The starting design is a nanobody modelled against a FeoA domain protein from Bacillota.

Target sequence: MNLAQIEPGQSAIVKGFTENSKIRRRLQDLGLISGTKVRCISRPPLKDPTCYMIRRAVIAIRYSDAKEIIVKEL

Starting nanobody: QVQLVESGGGSVQPGGSLRLSCVVSGYTSSVELMGWFRQVPGKGLEWVSGIYIRSGSAYYADSVKGRFTISQDNAKNTVYLQMNSLKPEDTAMYYCAAFIFRDDEPYAPPYWGKGTQVTVSS

Structure prediction before any mutation:
Amino acid sequence: MNLAQIEPGQSAIVKGFTENSKIRRRLQDLGLISGTKVRCISRPPLKDPTCYMIRRAVIAIRYSDAKEIIVKEL
Amino acid sequence: QVQLVESGGGSVQPGGSLRLSCVVSGYTSSVELMGWFRQVPGKGLEWVSGIYIRSGSAYYADSVKGRFTISQDNAKNTVYLQMNSLKPEDTAMYYCAAFIFRDDEPYAPPYWGKGTQVTVSS
């Protein structure tokens, strides 16, 4: 499943990225690496952008990028 | 560069109302999304409400839907949170946040205000 499928209040563990190395590097610099826990904290009508908690930081991620992040739901 | 100043917090009794304001200055034309978050000491940060600046579309956490209204006045670079039917559970420090996506970034960290305290008690 991907990060954009996680509902507010749910957490997931990052497993990897699809075949987009440019976005992968930028997100990995943020700390979105394999094994990182993320929590969905907002509920926008179109999931775009969605706010997540990552390592105690709030960030907004566009739907088009969040759908490229492979996760395992906790 | 982008600065946010919240105001309008205070103490009210249950059932009361408050209106929070968040004045945005600096690089305001690039703000895509604004929202309100709140935090009780010792607890995690909770999202309250958001608004897409260009469309004016508003959305809310389930816990405040029907009681709180987010709105904007773009001429004054201000976002408001009208809080009605306040409950003791709404007691928190309220923060305004603004999100700007740069062209080459897949994410937007928030610009935060300093917060304004809301206290709901008998």

Numbering is sequential along each chain, with no antibody scheme applied. Nothing here was measured: both the structures and the outcomes are computed predictions.

The nanobody's CDR3 loop lies along the target's V58–I61 strand and reaches the helix bearing R26, L27 and L30. Its framework residues F37 and W112 also rest on target V58, while W47 and CDR2 meet the target's I41–P49 loop. Three salt bridges join binder E32, D62 and E105 to target R62, R43 and R26, respectively. Each round is compared with the best design so far, called the reference.

## Round 1: positions 33 and 106

Binder L33 grazes target P49, and binder P106 nestles against I23, R26, L27 and D65. Can L33->Y + P106->L out-bind the reference?

Result: No, it is predicted to fall far short.

No reliable binding pose emerges. Both substitutions add bulk, so crowding is plausible, but neither can be singled out.

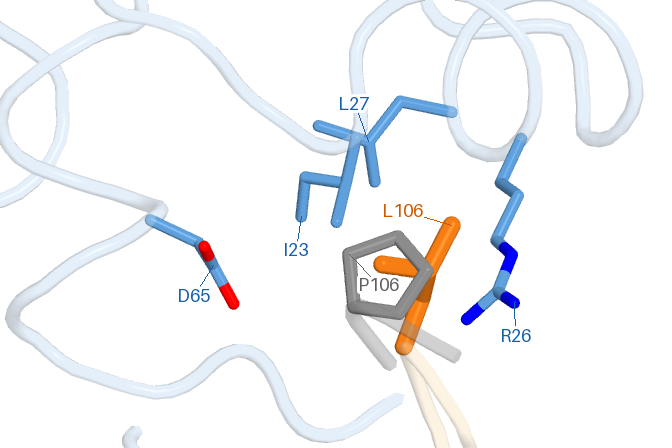
P106->L beside target I23, R26, L27 and D65, with the old side chain gray, the new one orange and the target's residues blue. Each close-up shows one of several predicted models, with close polar atoms joined by dashes; the text counts only contacts that most of the models share.

## Round 2: position 107

Binder Y107 rests on target L30 and I59. Does Y107->F leave the nanobody holding its target better or worse than the reference?

Result: Neither; predicted binding looks about equal.

Phenylalanine keeps both contacts and adds R26. The tyrosine hydroxyl seems dispensable on this largely nonpolar patch.

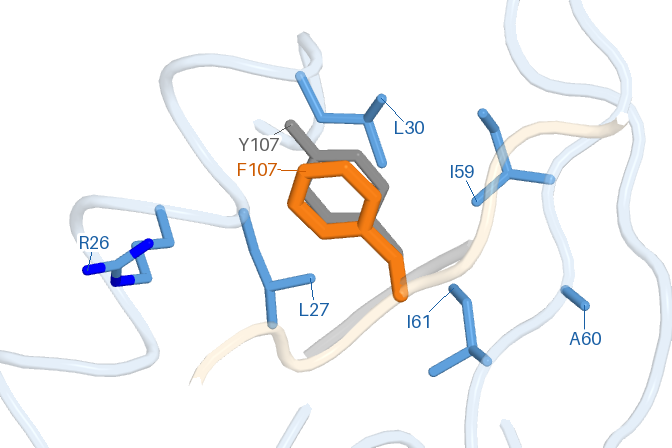
Y107->F with target R26, L27, L30 and I59–I61.

## Round 3: positions 52 and 99

Binder Y52 lies against target D48 and P49, hydrogen bonding to the D48 backbone. Binder F99 covers C51, V58 and A60. Would Y52->F + F99->L tighten or loosen the grip?

Result: Loosen it greatly, by the prediction.

The complex has no dependable pose. The pair removes a hydroxyl at one site and an aromatic ring at another, and their effects cannot be separated here.

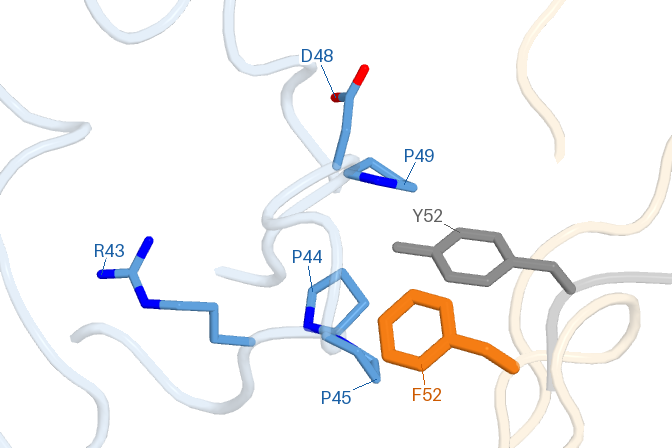
Y52->F with target R43–P45, D48 and P49.

## Round 4: position 105

Binder E105 forms a salt bridge with target R26. Is binding impaired by E105->Q?

Result: No, it is predicted to be preserved.

Glutamine makes no lasting target contact. The bridge apparently contributes little, as is common when water competes for charged groups.

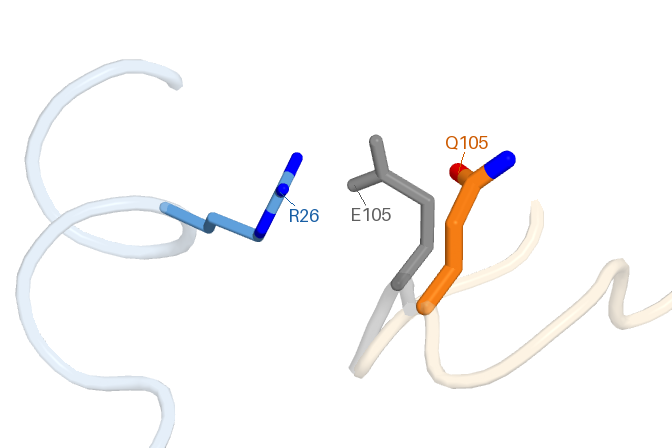
E105->Q near target R26.

## Round 5: position 99

Binder F99 spans C51, V58 and A60 on the target's strands. Can F99->A out-bind the reference?

Result: No, its predicted binding is weaker.

Alanine only brushes A60. Binder F101 also loses target I61, and binder P106 loses D65. The ring probably fills a hydrophobic space and helps seat the rest of CDR3.

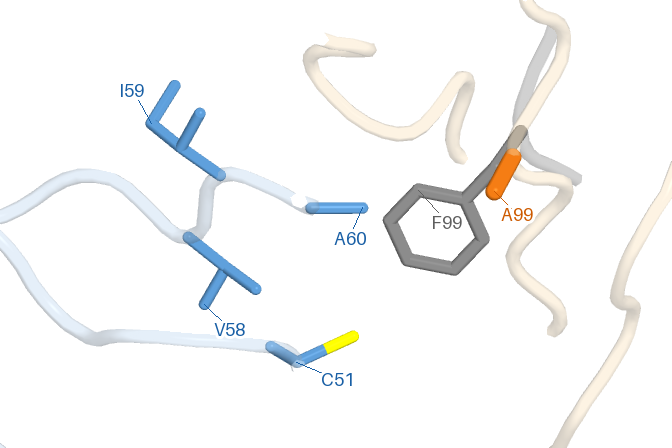
F99->A with target C51 and V58–A60.

## Round 6: positions 59 and 107

Binder Y59 lies along target R43, P44 and P45, while Y107 meets L30 and I59. With Y59->D + Y107->A, does the nanobody bind better or worse than the reference?

Result: Neither; the two designs are predicted to bind about equally.

Both replacements make only glancing contacts. Binder Y52, however, gains a hydrogen bond to the target's S42 backbone and a contact with R43, which may offset the two lost rings.

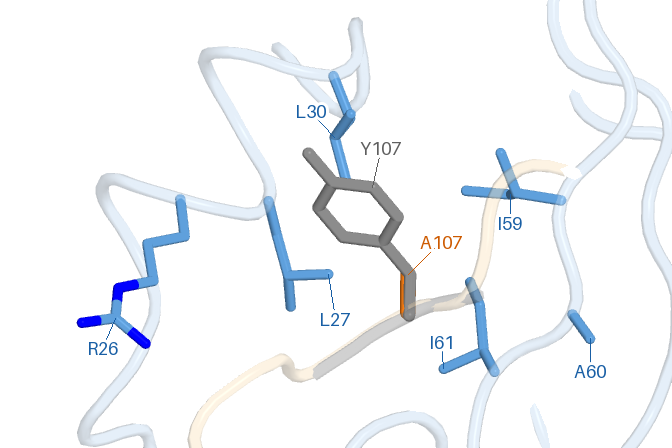
Y107->A with target R26, L27, L30 and I59–I61.

## Round 7: positions 52 and 59

These two binder tyrosines share the target loop, Y52 at D48 and P49, and Y59 at R43–P45. Would Y52->V + Y59->D tighten or loosen the grip?

Result: Likely neither, according to the model.

Valine scarcely reaches D48, while aspartate touches R43 and P44 and hydrogen bonds to the R43 backbone. The loop appears to accept more than one arrangement of partners.

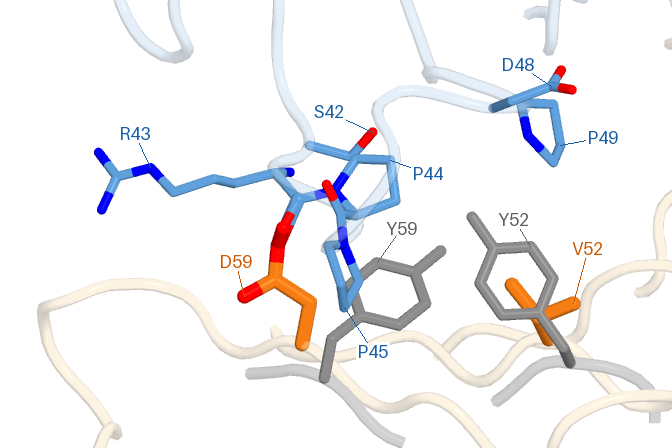
Y52->V + Y59->D with target S42–P45, D48 and P49.

## Round 8: positions 105 and 108

Binder E105 pairs with target R26, and the backbone of binder A108 hydrogen bonds to that of A60. Is binding impaired by E105->P + A108->P?

Result: Yes, predicted binding is severely impaired.

The model finds no convincing pose. Proline restricts the backbone and lacks an amide hydrogen, so the pair could distort CDR3 or break its bond to the target strand. Either substitution could be responsible.

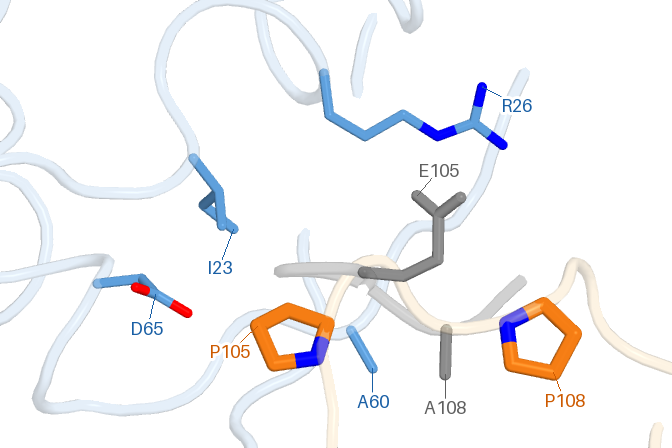
E105->P + A108->P with target I23, R26, A60 and D65.

## Round 9: positions 52 and 101

Binder Y52 contacts target D48 and P49, and binder F101 sits among P49, A60, I61 and R62. Can Y52->L + F101->L out-bind the reference?

Result: No, the prediction is a tie.

L52 meets target P44 instead. L101 keeps P49 but gives up packing on A60, I61 and R62, while it and binder R102 gain backbone hydrogen bonds to R62. Gains and losses may be cancelling.

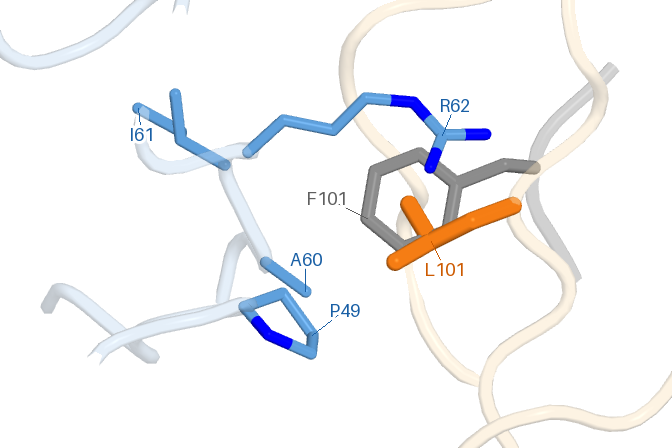
F101->L with target P49 and A60–R62.

## Round 10: positions 59 and 105

Binder Y59 covers target R43–P45, and E105 bridges to R26. Does Y59->F + E105->S leave the nanobody a better or worse binder than the reference?

Result: Neither; modelled binding is roughly unchanged.

Phenylalanine settles against S42, and serine hardly touches R26. Again the salt bridge looks optional.

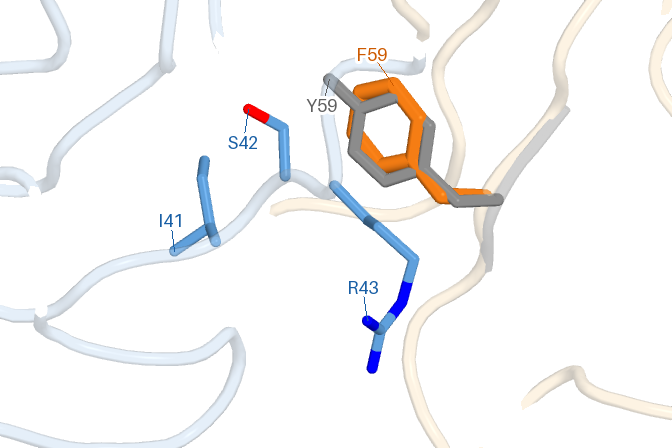
Y59->F with target I41–R43, the old binder overlaid on the new pose.

## Round 11: position 59

Binder Y59 leans on target R43 and the prolines P44 and P45. Would Y59->H tighten or loosen the grip?

Result: Probably neither, as modelled.

Histidine retains only P44. In this design, a smaller and more polar ring seems sufficient.

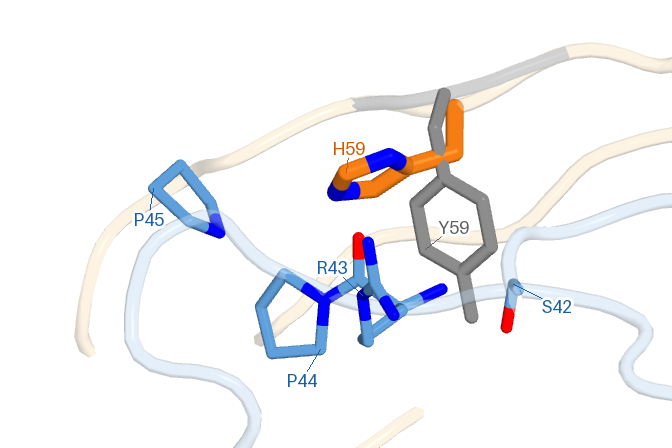
Y59->H with target S42–P45, the old binder overlaid on the new pose.

## Round 12: position 52

Binder Y52 touches target D48 and P49 and bonds to the D48 backbone. Is binding impaired by Y52->L alone?

Result: Not at all; predicted binding is enhanced, and this becomes the reference.

Leucine trades those contacts for one with P44. A compact nonpolar side chain may fit the proline-rich loop better, whereas the valine of round 7 was perhaps too short. Since round 9 differs only by F101->L, that substitution appears to have erased this gain.

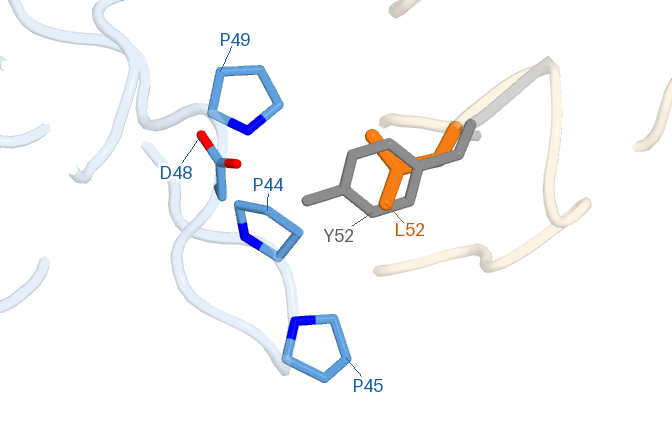
Y52->L with target P44, P45, D48 and P49.

## Round 13: position 59

With L52 in place, binder Y59 stretches across target S42–P45. Can Y59->M out-bind the reference?

Result: No, it is predicted to fall short.

Methionine holds only R43 and P44. Farther away, binder D104 loses its salt bridge and backbone hydrogen bond with target R26, and W112 leaves V58. Position 59 was tolerant alongside Y52, but here a flexible chain may let the binder shift.

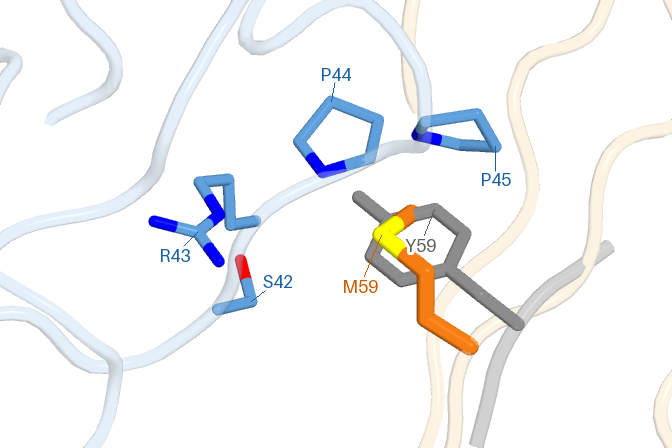
Y59->M with target S42–P45.

## Round 14: positions 59 and 107

Binder Y59 contacts target S42–P45, and Y107 contacts L30 and I59. Does the Y59->L + Y107->W variant bind better or worse than the reference?

Result: Much worse, in the prediction.

No trustworthy pose is found. Tryptophan may be too large beside the helix, leucine may cover the loop poorly, or both.

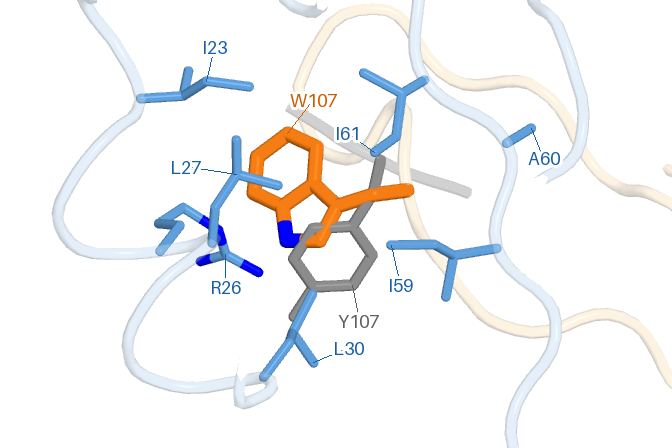
Y107->W with target I23, R26, L27, L30 and I59–I61.

## Round 15: positions 106 and 109

Binder P106 sits against target I23, R26 and L27, while P109 skims V58 and I59. Would P106->G + P109->T tighten or loosen the grip?

Result: Tighten it, the model predicts, making this the new reference.

G106 forms a backbone-to-backbone hydrogen bond with target R62, and binder Y107 takes over I23, R26 and L27. T109 remains at the fringe. Binder L33 loses P49, F101 loses I61, and D104 loses its salt bridge to R26. Removing two prolines may let CDR3 settle differently, though the credit belongs to the pair.

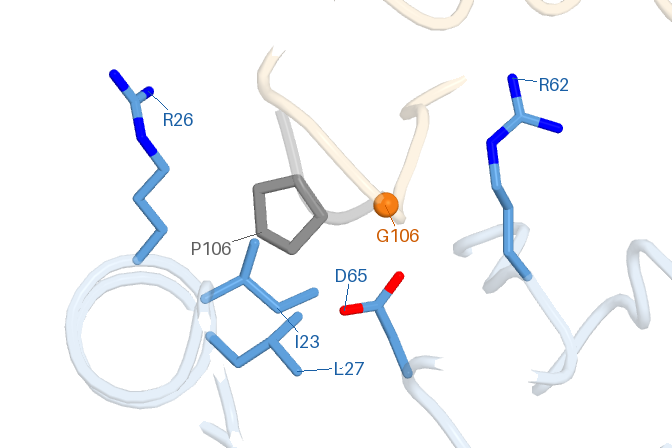
P106->G with target I23, R26, L27, R62 and D65.

## Round 16: position 52

Binder L52 now rests on target P45. Is binding impaired by the reversion L52->Y?

Result: Yes, the predicted loss is large.

Tyrosine hydrogen bonds to target S42 and the P49 backbone and also touches P44. Binder L33 gains C51, while Y59 bonds to the R43 backbone but loses P45. These plentiful contacts do not explain the drop, although it agrees with round 12 in favoring leucine.

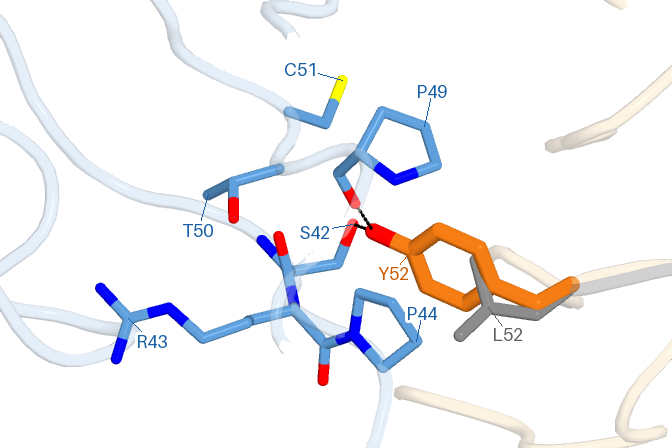
L52->Y with target S42–P44 and P49–C51, the old binder overlaid on the new pose.

## Round 17: position 105

Binder E105 now only brushes target I23, R26 and R62. Can E105->L out-bind the reference?

Result: No, it is expected to bind more weakly.

Leucine lies against R26, and binder Y107 loses I23. Glutamine and serine were tolerated in earlier designs, so the trouble is probably nonpolar bulk disturbing the loop more than lost charge.

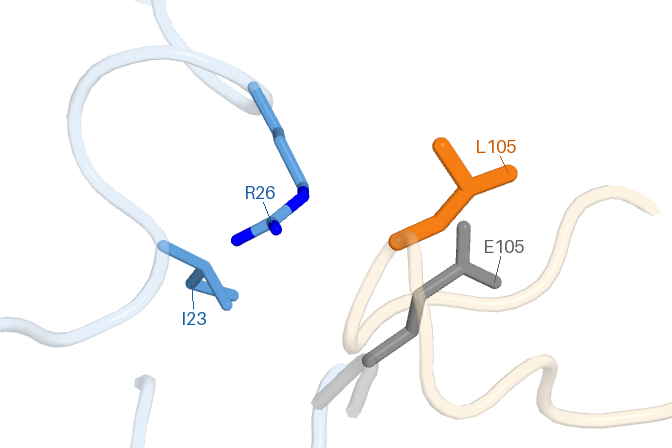
E105->L with target I23 and R26.

## Round 18: position 106

Binder G106 bonds backbone to backbone with target R62. Does G106->S leave the nanobody holding its target better or worse than the reference?

Result: Far worse, as computed.

Serine keeps that bond, touches I23 and D65, and hydrogen bonds to D65, but binder Y107 again loses I23. Even a small side chain may compete with Y107 for space, or the loop may need a backbone shape that suits glycine.

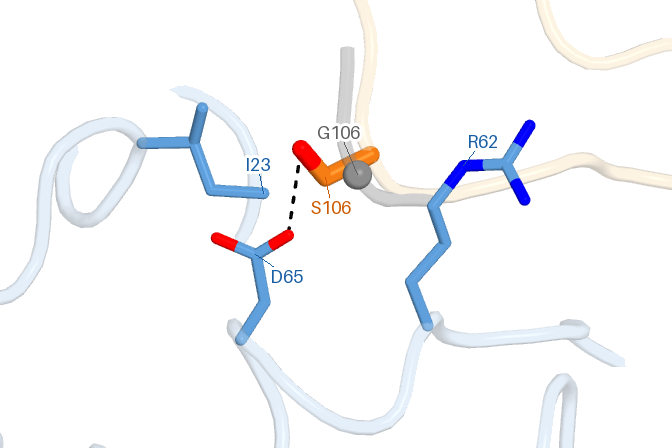
G106->S with target I23, R62 and D65.

## What the target favors

The best design comes from round 15 and carries Y52->L + P106->G + P109->T. It is predicted to bind far better than the start, with a confidently modelled interface.

Final nanobody: QVQLVESGGGSVQPGGSLRLSCVVSGYTSSVELMGWFRQVPGKGLEWVSGILIRSGSAYYADSVKGRFTISQDNAKNTVYLQMNSLKPEDTAMYYCAAFIFRDDEGYATPYWGKGTQVTVSS

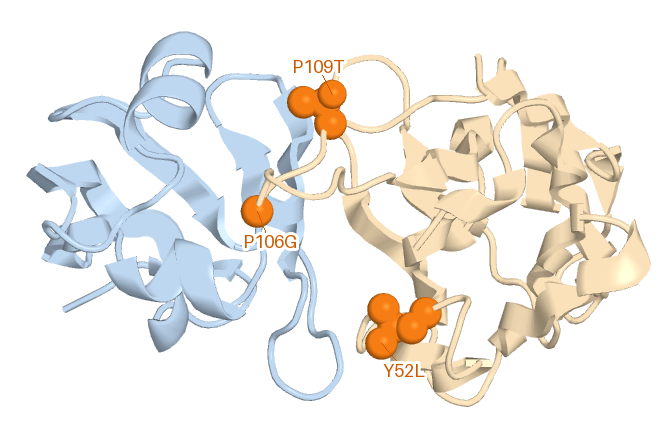
The final complex, target pale blue and binder pale orange, with side chains that differ from the start as orange spheres.

The predictions favor a hydrophobic core on the target's strands, with binder F99 covering C51, V58 and A60, and F101 meeting P49, A60 and R62. Binder F37, P110 and W112 surround V58, W47 meets I41 and S42, and E32 pairs with R62, though none of these five was varied.

In CDR3, the model favors glycine at 106, introduced together with T109, and backbone hydrogen bonds from G106 and A108 to target R62 and A60. This arrangement lets Y107 cover I23, R26, L27, L30 and I59. Position 105 seems to suit a polar residue, charged or not. Against the target's proline-rich loop, the preferred pairing is leucine at 52 with tyrosine at 59.

The predictions argue against shrinking F99 or F101, restoring Y52, or placing methionine at 59, leucine at 105 or serine at 106. Prolines at 105 and 108, and tryptophan at 107, are suspect but were tried only in pairs. Overall, close nonpolar fit and backbone pairing appear to matter more here than extra side-chain hydrogen bonds.